# Side-chain changes in a minibinder against a Levybacteria four helix bundle protein

The target is a four helix bundle protein from Candidatus Levybacteria, possibly one domain of a larger protein: MNDKGLIDKPQDIAERVFIFVTRVLKMTTQLPRNSINMVLINQIIRSATSIGANIEEARGAHTKTDFTYGMNLAKKEARETCYWLRLIINTNYQLENRLKNLLQENEEIIKILTTIVKSSKTRIFSS

The starting binder had 69 residues: MLTREQQFEFAGRYVVELLRARGAGSDDDESREQAARTAIRLLREFFGASDDDIREFLRELPDLIRRFQ

Here is the predicted structure of the unmutated complex.
């Protein structure tokens, strides 16, 4: 059975973040190559790729504690990415409309990761 | 549209971040191989890299790791 193509964003947080990071990478190629933007580009690429990296490591975790730790690191990097993205928007105001959806997706990813971290902390064994 | 060079740089940075996420600067063969597999998936699935592109990426990967460490 063939895939029918995606109309909505993926529900799997790892795949959703992967797509988000590729959108961040594409966005950075569209920025003017001045000294300020070069600093911001380097920072956001590092932090955005780190979100995905931490999710990948967390998915391979053998314990709940390691899973929670990795997801919490991913959340931290998602918040940092959001900070760099806001600075990019403030420094490149002509791109604000194009970057609004990217900023909104970043915020949604933070919300999802926050929920995952809270959920993994409160799990208890049933008897 | 990312150039091949930009795609390799991003994939290499992804390897570095995967190695960092493992909780050490330790650089063993298994960790590098697993990180490389994830980066290859990025190149193929999101950038459409050919097998020749992947072979070239793997040849450049040690230099990319040094650059972004």
């Amino acid at each position: 059975m063939n895939d029918k193509g995606l109309i909505d964003k993926p529900q799997d947080i790892a795949e959703r973040v992967f797509i988000f990071v590729t959108r961040v990478l594409k966005m950075t190629t569209q920025l003017p190559r001045n000294s300020i933007n070069m600093v911001l580009i380097n920072q956001i690429i590092r932090s955005a790729t780190s979100i995905g990296a931490n999710i990948e490591e967390a998915r391979g975790a053998h314990t709940k504690t390691d899973f929670t730790y990795g997801m919490n690191l991913a959340k931290k990097e998602a918040r940092e990415t959001c900070y760099w993205l806001r600075l990019i928007i403030n420094t490149n105001y002509q791109l604000e409309n194009r970057l609004k959806n990217l900023l909104q997706e970043n915020e949604e990813i933070i919300k999802i990761l926050t929920t995952i971290v809270k959920s993994s902390k409160t799990r208890i064994f049933s008897s | 549209m990312l150039t091949r060079e930009q795609q390799f740089e991003f994939a290499g940075r992804y390897v570095v971040e995967l190695l960092r996420a493992r909780g050490a600067g330790s650089d063993d063969d298994e960790s590098r191989e697993q990180a490389a597999r994830t980066a290859i998936r990025l190149l193929r699935e999101f950038f459409g890299a050919s097998d020749d592109d992947i072979r070239e990426f793997l040849r450049e990967l040690p230099d990319l790791i040094r650059r972004f460490q």

The site was mostly helical, with a nonpolar patch around the target's F18, I19, L25 and I45 and polar residues such as E15, S50 and E57 nearby. The binder's first helix laid F10, Y14 and E17 along this surface, while its second contributed R41, L42 and F46. All structures here were computed, and every verdict on binding is a prediction from a modeled interface, not a measurement.

Each design was built on, and compared with, the best one so far, called the working design.

## Design 1: F47L

F47L was predicted to be helpful and was kept. The phenylalanine, in the binder's second helix, had only grazed the target's L25, and the leucine made no steady contact. A smaller side chain may have fitted this edge more easily, but the contacts did not explain the gain.

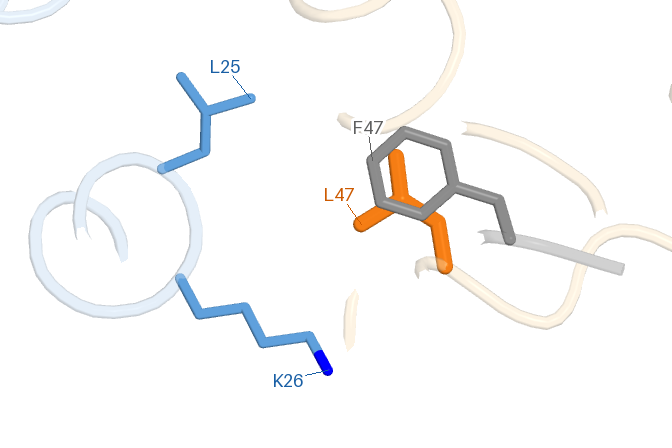
F47L beside the target's L25 and K26, with the old side chain in gray, the new one in orange and target residues in blue. Throughout, dashed lines are the polar contacts of just the one model drawn; the text counts only contacts that most of the models share.

## Design 2: Q6S

Q6S ranked worse and was dropped. In the first helix, glutamine had lightly brushed the target's T29. Serine lost that touch, probably because it was too short to span the gap.

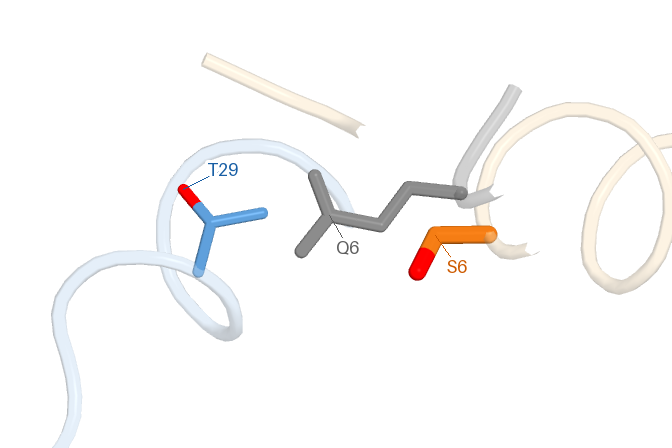
Q6S with the target's T29.

## Design 3: R41N and F46A

Predicted affinity decreased with R41N and F46A, so neither was kept. R41 had formed a salt bridge with the target's E15 and lain against F18, whereas the short, neutral asparagine just skimmed F18. F46 had covered the target's F18, I19 and T22, but alanine made only glancing contact with T22 and K26. The binder's Y14 also came off F18. Either lost charge pairing or lost nonpolar cover could have been responsible.

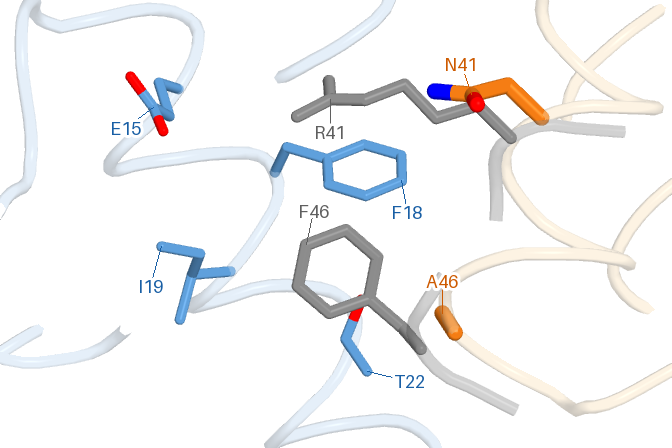
R41N and F46A with the target's E15, F18, I19 and T22.

## Design 4: Q34H and T38V

Q34H with T38V was predicted to be advantageous, and both second-helix changes were carried forward. Q34 had no steady partner, while histidine just reached the target's E56. T38 had brushed the target's F18, and valine settled against both F18 and E56. Trading a hydroxyl for a methyl plausibly suited the aromatic neighbor, although valine's share of the gain was not isolated.

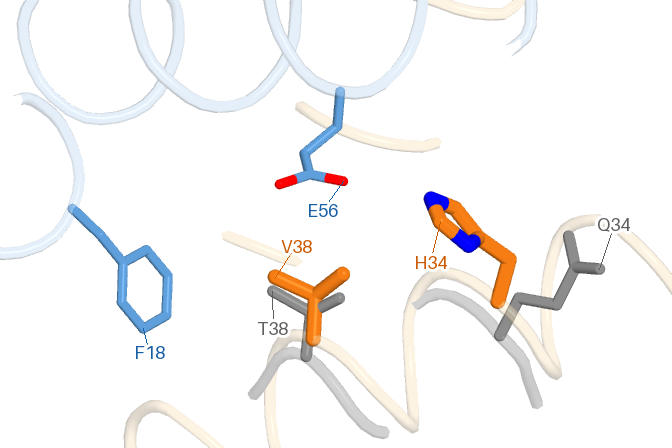
Q34H and T38V with the target's F18 and E56.

## Design 5: R41F and L42P

R41F with L42P ranked far worse and was discarded. Phenylalanine could not replace the salt bridge to the target's E15 and hardly met F18. Proline gave up leucine's packing on F18, and it also tends to distort helices. The first helix's contacts shifted too: F10 traded the target's T29 and I45 for V21 and T49, and Y14 left T49.

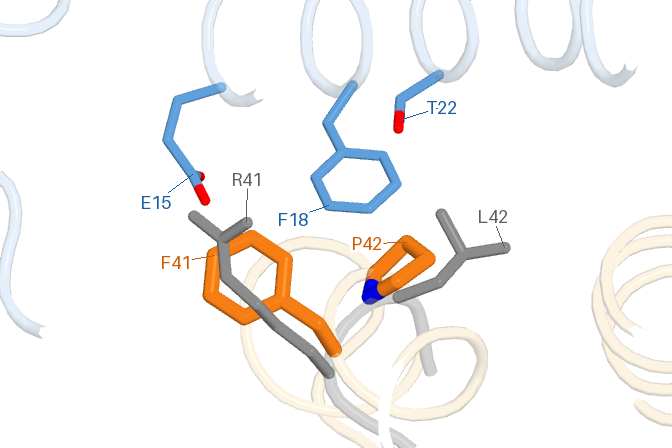
R41F and L42P with the target's E15, F18 and T22.

## Design 6: R41K and L42N

With R41K and L42N, predicted affinity was much lower, and the working design stayed as it was. Lysine preserved the positive charge but held neither E15 nor F18 on the target. Asparagine still lay against F18, placing a polar amide where leucine had offered hydrocarbon. The binder's F10 again lost T29 and I45. Keeping the charge was not enough in this pairing, though lysine was never tested alone.

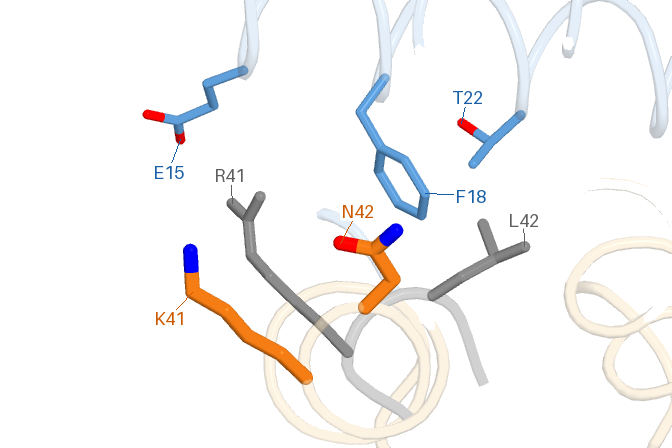
R41K and L42N with the target's E15, F18 and T22.

## Design 7: L2P and R55E

L2P and R55E together ranked better and entered the working design. In the N-terminal loop, proline touched the target's T29 more lightly than leucine had. Position 55, in the third helix, had no steady target contact with either charge. Elsewhere, the binder's Q6 settled onto T29 and L42 extended to T22 and L25, while E17 lost a salt bridge to the target's R46. The benefit may have come indirectly from that reseating, and could not be assigned to either change.

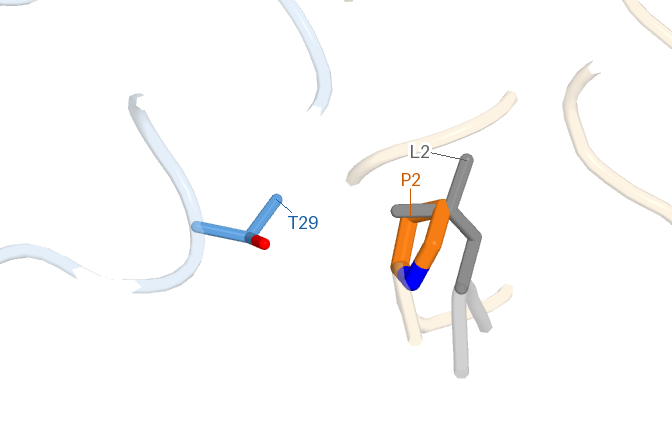
L2P with the target's T29.

## Design 8: Y14E

Y14E was predicted to be severely damaging and was rejected. The first-helix tyrosine had rested on the target's F18, V21, T49 and G52. The binder now took a different pose, with glutamate forming a salt bridge to R46 and hydrogen bonds to S50 and N54, but sitting near the like-charged E77 of the target. These polar links apparently could not make up for a broad ring lying over the helical surface.

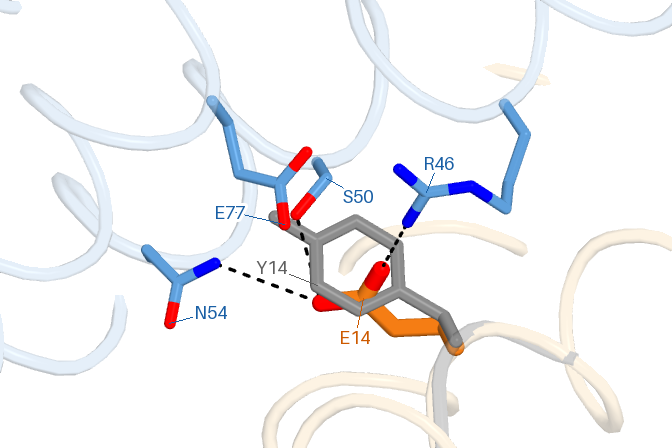
Y14E with the target's R46, S50, N54 and E77, the old binder laid onto the new pose.

## Design 9: P2L and V38T

Predicted affinity decreased sharply with P2L and V38T, which restored two starting residues, so proline and valine stayed. P2 had been only lightly touching the target's T29, as had V38 with F18, and neither replacement made steady contact. The binder's F10 also lost the target's I45, and L47 lost K26. The drop was large for such faint direct contacts, suggesting that one or both positions influenced how the binder sat.

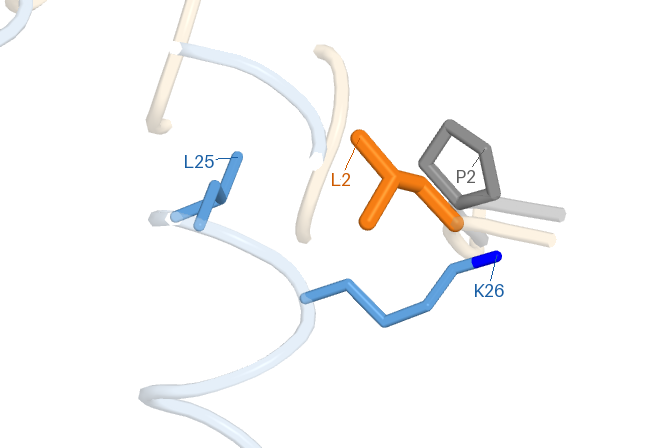
P2L with the target's L25 and K26, the old binder laid onto the new pose.

## Design 10: Y14L and F46L

Y14L with F46L was predicted to be very harmful and was not kept. Of tyrosine's partners on the target, L14 retained only T49. L46 kept F18, T22 and a backbone hydrogen bond to K26, but lost I19. The binder's L42 also left L25, although H34 gained a hydrogen bond to E56. Both replacements were hydrophobic, so ring size and shape probably mattered at one or both positions.

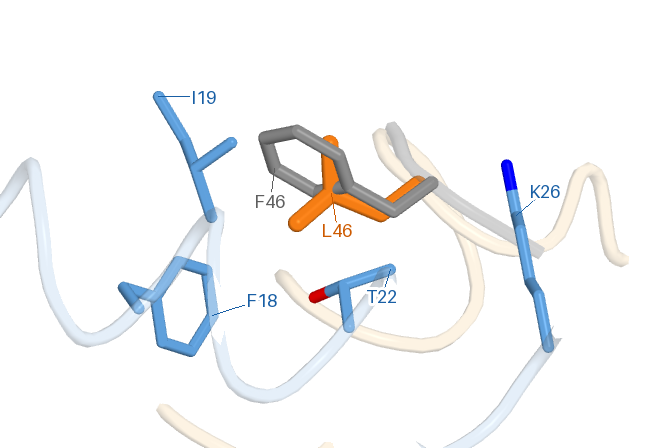
F46L with the target's F18, I19, T22 and K26.

## Design 11: S26A

Predicted affinity increased with S26A, which was carried forward. This binder loop position made no steady target contact as either serine or alanine, so the contacts offered no explanation. An effect on the loop's conformation was one possibility.

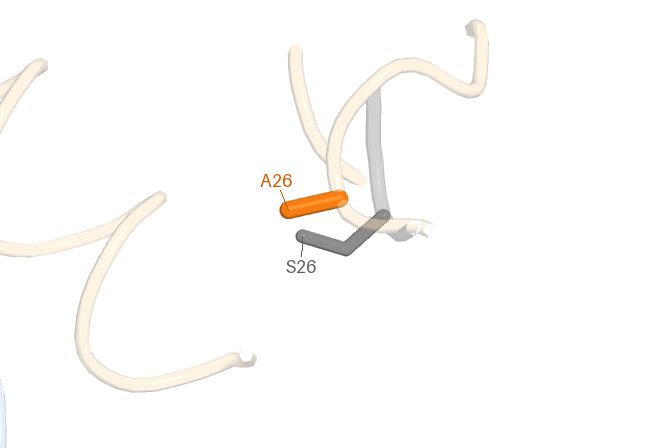
S26A, with no target residue close enough to be drawn.

## Design 12: L42N

L42N alone ranked far worse, and leucine was retained. It had spanned the target's F18, T22 and L25, while asparagine kept only F18. The binder's Q6 and F10 lost T29, and F10 also exchanged I45 for V21. A polar amide seemed poorly suited to this largely nonpolar patch. This change could by itself have accounted for the drop in design 6.

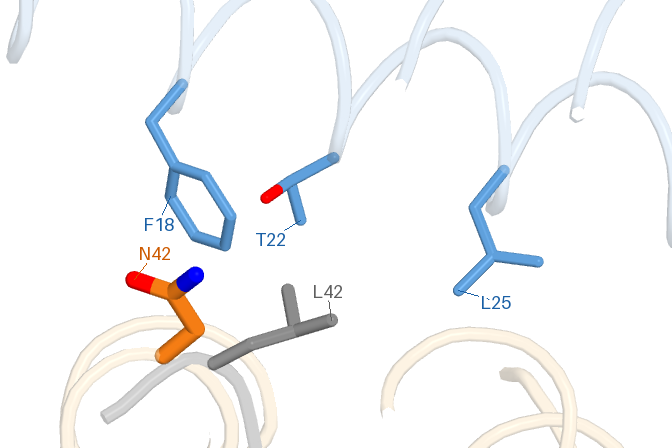
L42N with the target's F18, T22 and L25.

## Design 13: E17D

E17D gave much lower predicted affinity and was dropped. Glutamate had lain against the target's T49 and S50 from the first helix. Aspartate kept that packing and added hydrogen bonds to both, including to the backbone of S50, so lost contacts were not the explanation. Its shorter reach or weaker helix preference may have outweighed the new bonds.

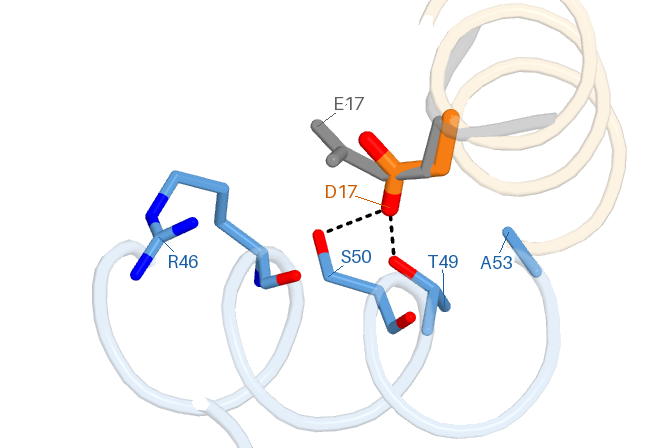
E17D with the target's R46, T49, S50 and A53.

## Design 14: L47F

L47F, a return to the starting residue, ranked far worse and was discarded. Both side chains packed against the target's K26, and the binder's E17 even gained a hydrogen bond to S50. The contacts again gave no clear reason, but the preference for leucine agreed with design 1.

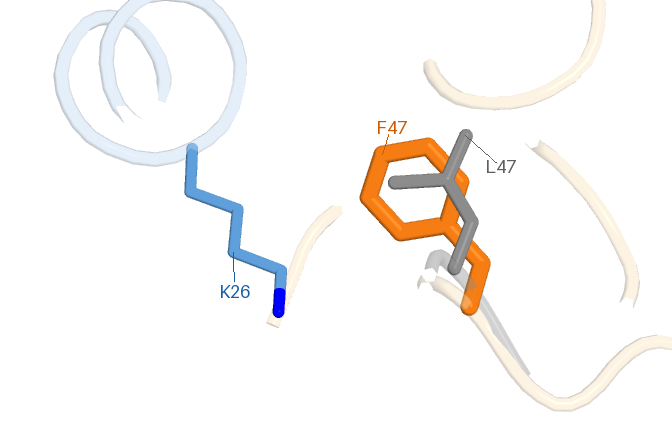
L47F with the target's K26.

## Design 15: Y14D

Y14D was predicted to be strongly damaging and was rejected. Tyrosine's packing on the target's F18, T49 and G52 disappeared, and the pose changed. Aspartate hydrogen-bonded to S50 but lay close to the target's E77, repeating the likely repulsion seen with glutamate.

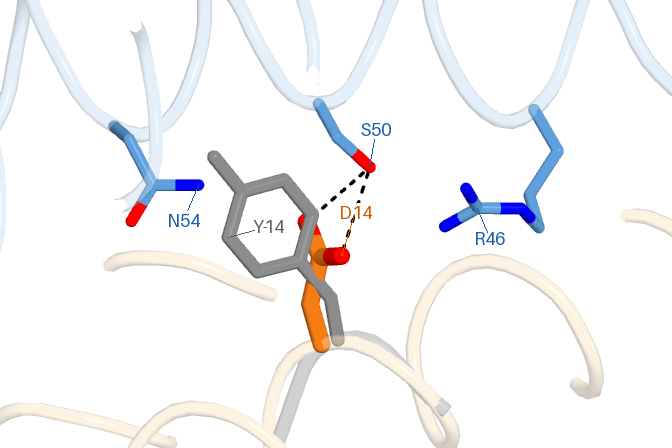
Y14D with the target's R46, S50 and N54, the old binder laid onto the new pose.

## Design 16: Y14N

Y14N ranked far worse and was not kept. With tyrosine no longer covering the target's F18, T49 and G52, the binder could not be placed with confidence, so no new contacts could be described. Since asparagine is neutral, charge alone could not explain the results at position 14. Loss of the ring was common to every variant.

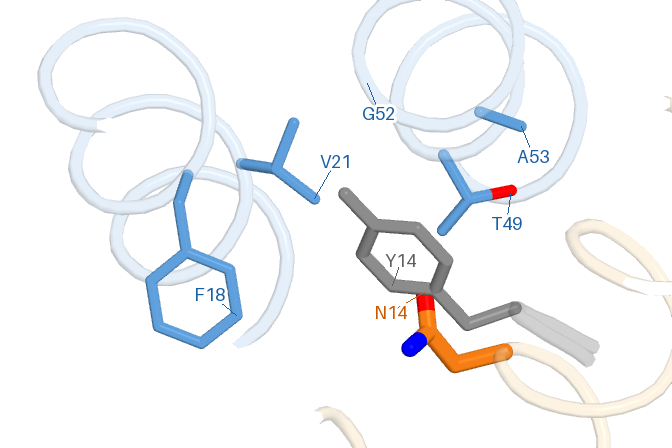
Y14N with the target's F18, V21, T49, G52 and A53.

## The final design and what the target favors

Design 11 was the best overall, carrying L2P, S26A, Q34H, T38V, F47L and R55E. It ranked far better than the start, and its predicted interface was confident.

Its sequence was: MPTREQQFEFAGRYVVELLRARGAGADDDESREHAARVAIRLLREFLGASDDDIEEFLRELPDLIRRFQ

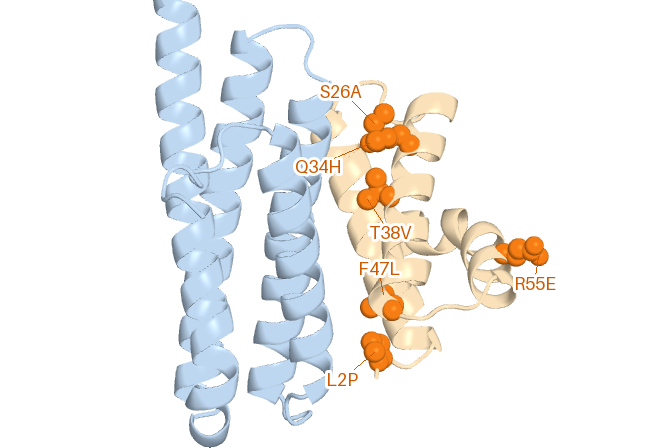
The final complex, with the target in pale blue, the binder in pale orange and side chains that differ from the start as orange spheres.

The predictions favored broad nonpolar cover around the target's F18. The clearest needs were an aromatic Y14 over F18, T49 and G52, and a hydrophobic L42 across F18, T22 and L25. They also favored glutamate over aspartate at binder position 17, glutamine over serine at 6, leucine over phenylalanine at 47 and alanine over serine at 26.

The binder's F46 on the same patch and R41 paired with the target's E15 looked worth keeping, as did P2 and V38, though all were changed only in pairs. F10, R13, L18, A21 and R22 completed the modeled interface, with R22 salt-bridged to the target's E57, but were never varied.

The predictions argued against small polar or acidic residues at binder position 14, asparagine or probably proline at 42, and any trade of established packing for extra hydrogen bonds.